# An antibody Fv against a GAF domain protein

The target was a GAF domain-containing protein from Rhizocola hellebori, possibly a single domain of it. The site spanned helices, strands and loops, where a few nonpolar side chains lay among arginines and aspartates.

Target sequence: MSARQLVEADGATFVALDGEKCFYADEDSISPLWKGERFPVEHCIGGWAMTHQQTAVVPDIRLDDRITQSFYARTFVRSLVMVPIDVPAPVSAVGVYWSRVRRATDEEVTRLIRLAEAAGQALHRIAPPREGS

Starting Fv: VH: EVQLVESGGGLVQPGGSLRLSCAASGFTFSYDYYHWVRQAPGKGLEWVARIWVDINHPRYADSVKGRFTISADTSKNTAYLQMNSLRAEDTAVYYCAKMILEDDVIAMDVWGQGTLVTVSS VL: DIQMTQSPSSLSASVGDRVTITCRASQDLDDFLRELLAWYQQKPGKAPKLLIYWVNRLQSGVPSRFSGSGSGTDFTLTISSLQPEDFATYYCQQINPHSVTFGQGTKVEIK

All structures and binding outcomes here came from computation, with no experimental data behind them. HC and LC mark the binder's heavy and light chains, numbered sequentially rather than by an antibody scheme. Each trial made substitutions in the incumbent, the best design up to that point.

## The LC loops and the edge of CDR-H2

Trial 1 combined HC I55N and LC I95L. HC I55, in CDR-H2, had rested against target P59 and R103, while LC I95, in CDR-L3, had only grazed target L63. Given these substitutions, the variant was expected to fall far short of the incumbent in binding the target. It yielded no reliable pose. A polar asparagine may have been a poor partner for proline, but this trial could not separate the two changes.

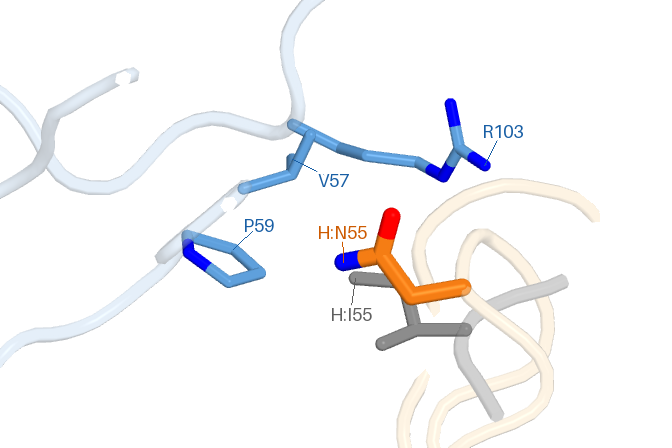
HC I55N is laid onto the earlier pose beside target V57, P59 and R103, with the old side chain gray, the new one orange and target residues blue. Each close-up shows one of several predicted models, with close polar atoms joined by dashes; the discussion ignores those that don't recur across predictions.

Trial 2 made LC D30S and LC F32N in CDR-L1. LC D30 had brushed target Q69, whereas LC F32 had nestled among target I61, R62, Q69, Y72 and A73. The complex was predicted to be far less tightly bound than the incumbent's, and its geometry was uncertain. Loss of the broad aromatic contact was a plausible cause, although neither substitution was tested alone.

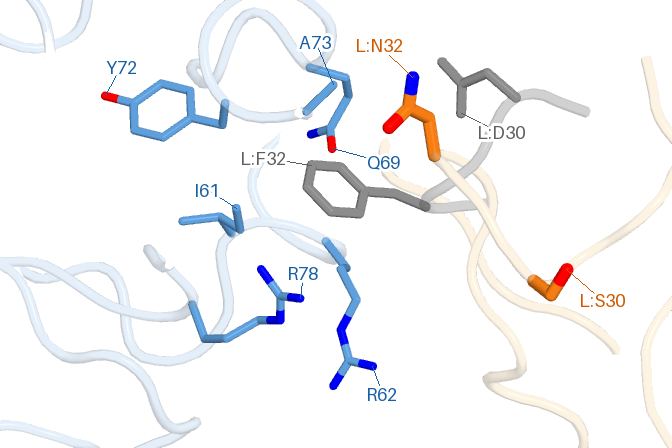
LC F32N and LC D30S are shown with target I61, R62, Q69, Y72, A73 and R78.

Trial 3 made LC I95L alone, at the glancing contact with target L63. With this substitution, the modelled complex seemed much more loosely bound, and the Fv could not be placed with confidence. So marginal a contact did not explain the loss; perhaps moving the side chain's branch point disturbed CDR-L3. This change could have accounted for trial 1 by itself, leaving the effect of HC I55N unknown.

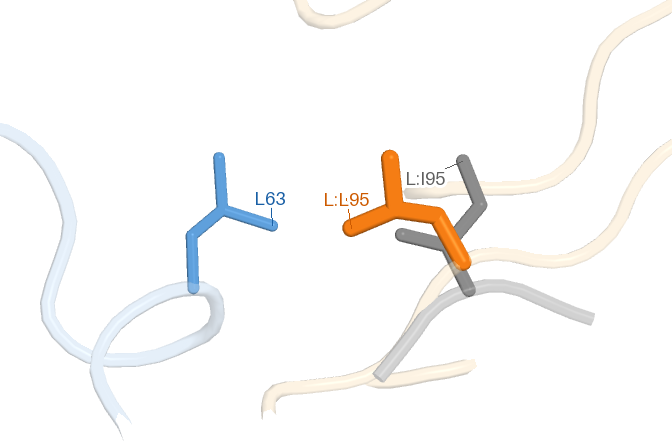
LC I95L is shown beside target L63.

Trial 4 made LC F32I, replacing the ring that lay against target I61, R62, Q69, Y72 and A73. With isoleucine there, predicted binding weakened sharply, and no dependable pose emerged. Hydrophobicity alone was apparently insufficient: a short, branched side chain probably could not cover the surface reached by a flat ring.

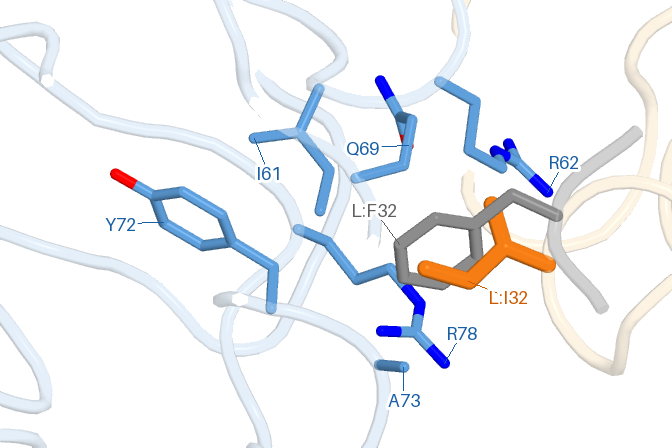
LC F32I is shown among target I61, R62, Q69, Y72, A73 and R78.

Trial 5 paired HC I55N, at the contact with target P59 and R103, with LC F32G, in the patch around target I61 and R62. Given both, the variant was expected to bind far more weakly than the incumbent. Its contacts could not be assigned. Glycine removed the ring and may have loosened the loop, consistent with trial 4, though the HC change could also have contributed.

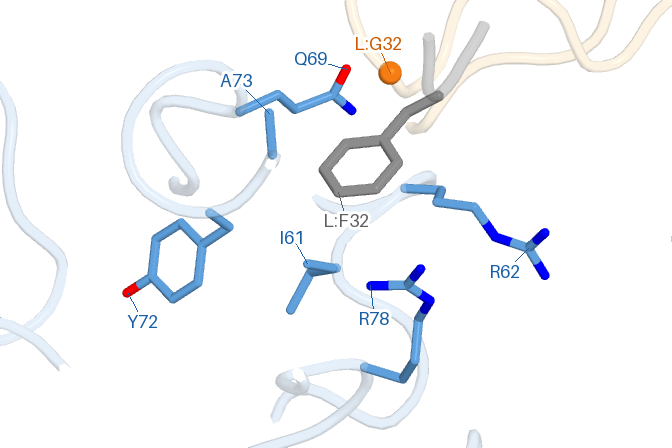
LC F32G is laid onto the earlier pose near target I61, R62, Q69, Y72, A73 and R78.

## Contacts around the target's arginines

Trial 6 combined HC Y31F and LC E35K. HC Y31, in CDR-H1, had leaned on target R103, and LC E35, in CDR-L1, had formed a salt bridge with target R62. The variant was predicted to bind much less tightly than the incumbent, with no trustworthy pose. Lysine probably brought repulsion near the arginine, but its effect was confounded with loss of the tyrosine hydroxyl.

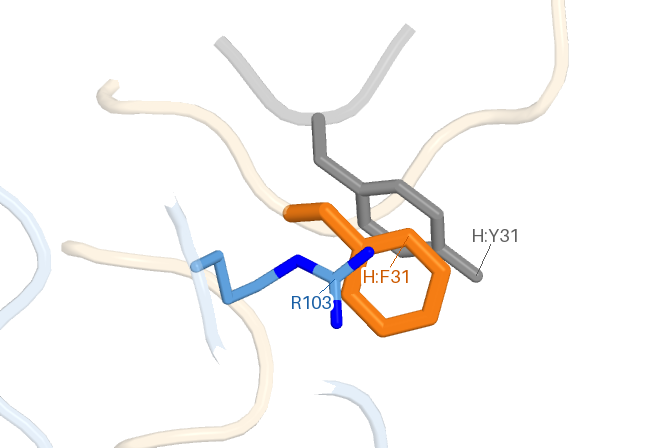
HC Y31F is shown beside target R103.

Trial 7 made HC D103Y in CDR-H3, where the aspartate had formed a salt bridge with target R100. With tyrosine, the computed complex seemed far looser, and its arrangement was unresolved. A bulky neutral ring was likely a poor replacement for a compact negative charge facing arginine.

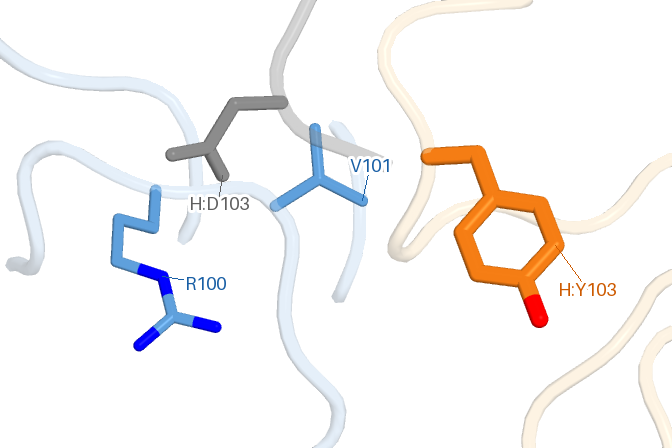
HC D103Y is laid onto the earlier pose beside target R100 and V101.

Trial 8 combined HC H57S in CDR-H2 and HC L101V in CDR-H3. The histidine had hydrogen-bonded to target R66, and the leucine had touched target V101. With this pair, predicted binding improved, and the variant replaced the starting design as incumbent.

The pose shifted. HC S57 hydrogen-bonded to target D65, and HC V101 settled against target P59 and L63. HC Y31 gained a hydrogen bond to target D106, HC W52 reached target D64, and HC D54 exchanged a backbone hydrogen bond to target R103 for a salt bridge. HC I55 left target P59 and R103. The smaller side chains may have allowed a better seating, but neither could be credited alone.

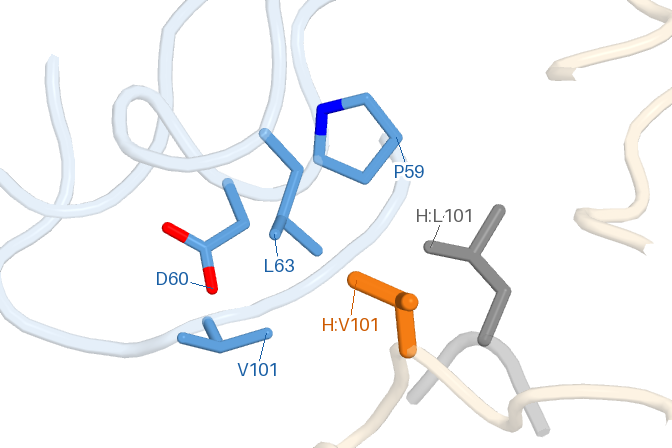
HC L101V is shown with target P59, D60, L63 and V101, with the old binder laid onto the new pose.

Trial 9 made LC L33Y in CDR-L1, where leucine had made no lasting contact with the target. Given this substitution, the variant was expected to surpass the incumbent in binding, and it was carried forward. The tyrosine lay against target R62 and hydrogen-bonded to target Q69. Its longer reach and polar tip probably let an idle position serve both roles.

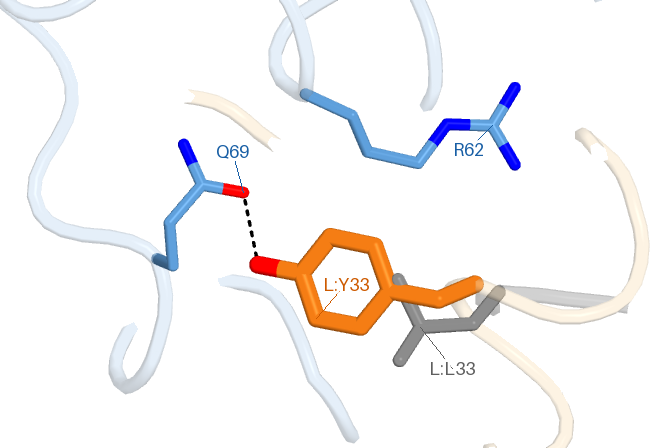
LC L33Y is shown with target R62 and Q69.

## The three HC loops

Trial 10 made HC Y31F alone. By then, this tyrosine both touched target R103 and hydrogen-bonded to target D106. The complex was predicted to be much less tightly bound than the incumbent's. Phenylalanine kept the arginine contact but lost the hydrogen bond, and HC E102 no longer rested on target R102. Since only a hydroxyl had been removed, that group probably helped anchor this side of the interface.

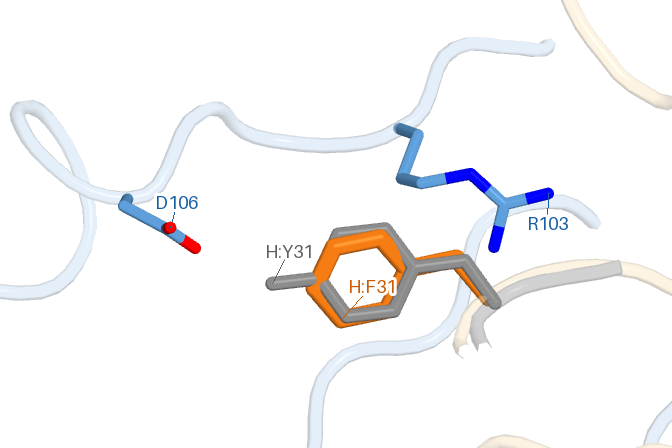
HC Y31F is shown with target R103 and D106.

Trial 11 made HC I106L in CDR-H3, where isoleucine had pressed against target V101. With leucine, the modelled complex seemed far more loosely bound and had no well-defined pose. As in trial 3, exchanging isomers was costly, suggesting that side-chain shape mattered for packing or loop conformation.

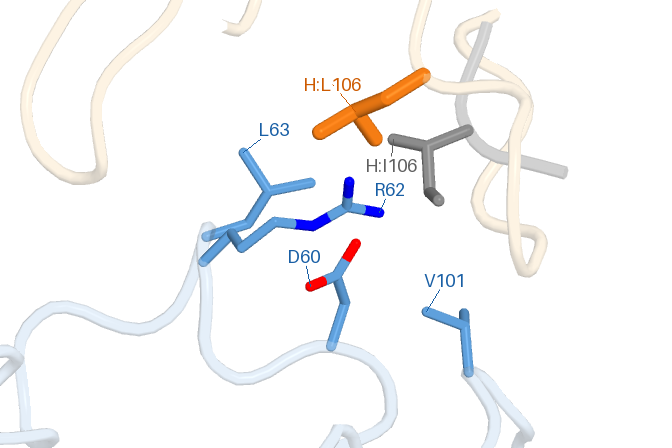
HC I106L is shown with target D60, R62, L63 and V101.

Trial 12 made HC R59T in CDR-H2, replacing the salt-bridge partner of target D65. With threonine, predicted binding weakened greatly, and no reliable placement was found. The short, neutral side chain presumably lacked both the reach and the charge to hold the aspartate.

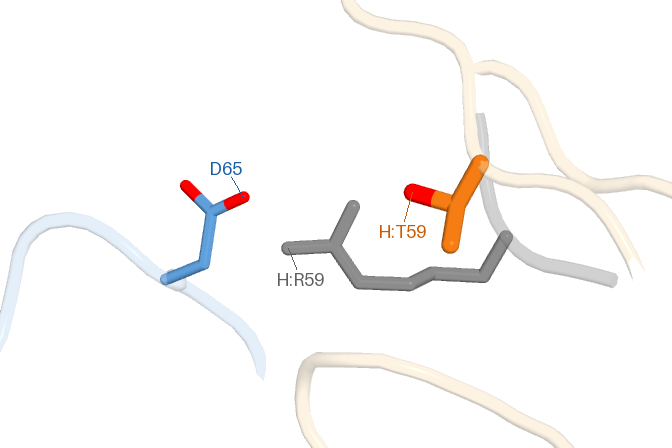
HC R59T is shown beside target D65.

## Around target R62 and R103

Trial 13 combined HC E102I and LC F32E. HC E102, in CDR-H3, had touched target R102 and hydrogen-bonded to the backbone of target R103. LC F32 had contacted target I61, R62 and R78, with a backbone hydrogen bond to R62. Given these substitutions, the variant was expected to fall far below the incumbent in binding. Its pose was uncertain. Losing either the HC carboxylate or the LC ring could have been responsible, and a new negative charge near arginines evidently did not compensate.

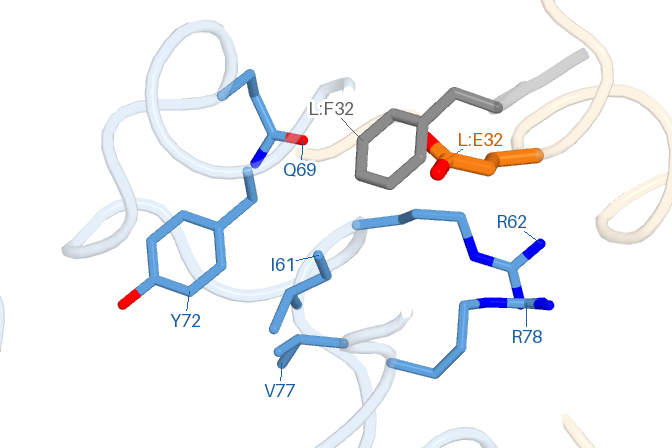
LC F32E is shown among target I61, R62, Q69, Y72, V77 and R78.

Trial 14 combined HC D54E and LC N96W. HC D54, in CDR-H2, had formed a salt bridge with target R103, while LC N96, in CDR-L3, had scarcely reached target R62. The variant was predicted to bind more tightly than the incumbent, and both substitutions were kept. Glutamate preserved the salt bridge, and tryptophan made no persistent target contact. HC R59 gained contact with target L63, while LC P97 lost contact with target Q69. The longer acid may have fitted better, or tryptophan may have braced the loops, but the contacts did not settle the cause.

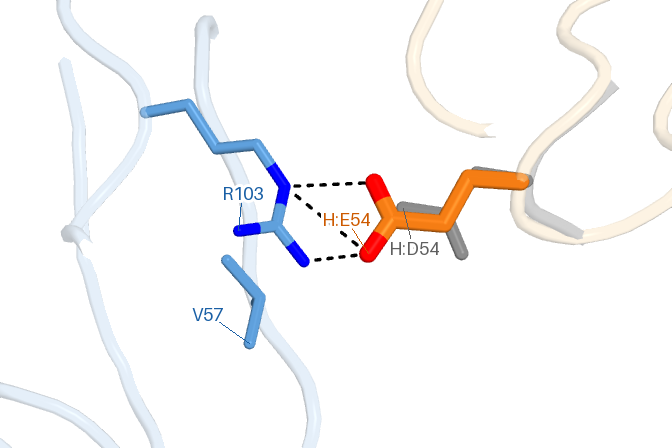
HC D54E is shown with target V57 and R103.

## The whole interface

The best design came from trial 14 and carried HC D54E, H57S and L101V with LC L33Y and N96W. It was predicted to bind far better than the starting Fv, with a confidently modelled interface.

Final Fv: VH: EVQLVESGGGLVQPGGSLRLSCAASGFTFSYDYYHWVRQAPGKGLEWVARIWVEINSPRYADSVKGRFTISADTSKNTAYLQMNSLRAEDTAVYYCAKMIVEDDVIAMDVWGQGTLVTVSS VL: DIQMTQSPSSLSASVGDRVTITCRASQDLDDFYRELLAWYQQKPGKAPKLLIYWVNRLQSGVPSRFSGSGSGTDFTLTISSLQPEDFATYYCQQIWPHSVTFGQGTKVEIK

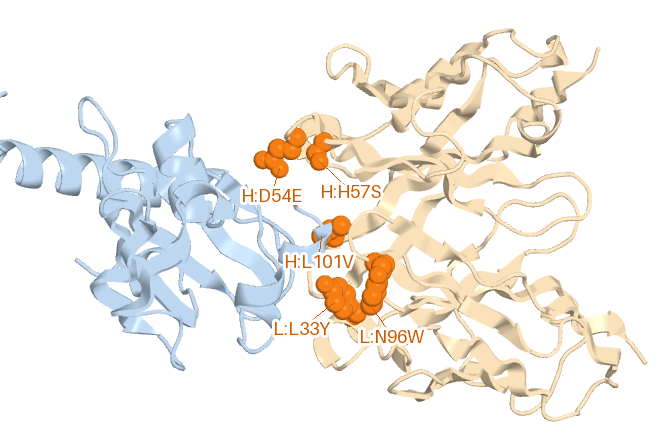
The final complex is shown with the target pale blue, the binder pale orange and side chains that differ from the start as orange spheres.

The predictions favored complementary charges: acids at HC 54 for target R103, HC 103 for target R100 and LC 35 for target R62 and R78, plus arginine at HC 59 for target D65. They also favored phenylalanine at LC 32, against target I61 and R62, and tyrosines at LC 33 and HC 31, hydrogen-bonding to target Q69 and D106 respectively. HC Y33, W52, M99, V101 and I106 together covered the nonpolar target residues P59, L63 and V101. Smaller side chains at HC 57 and 101 were favored as a pair.

The predictions argued against replacing the LC F32 ring, removing the HC Y31 hydroxyl or breaking salt bridges. They also disfavored leucine for isoleucine at LC 95 and HC 106, conservative though those substitutions looked.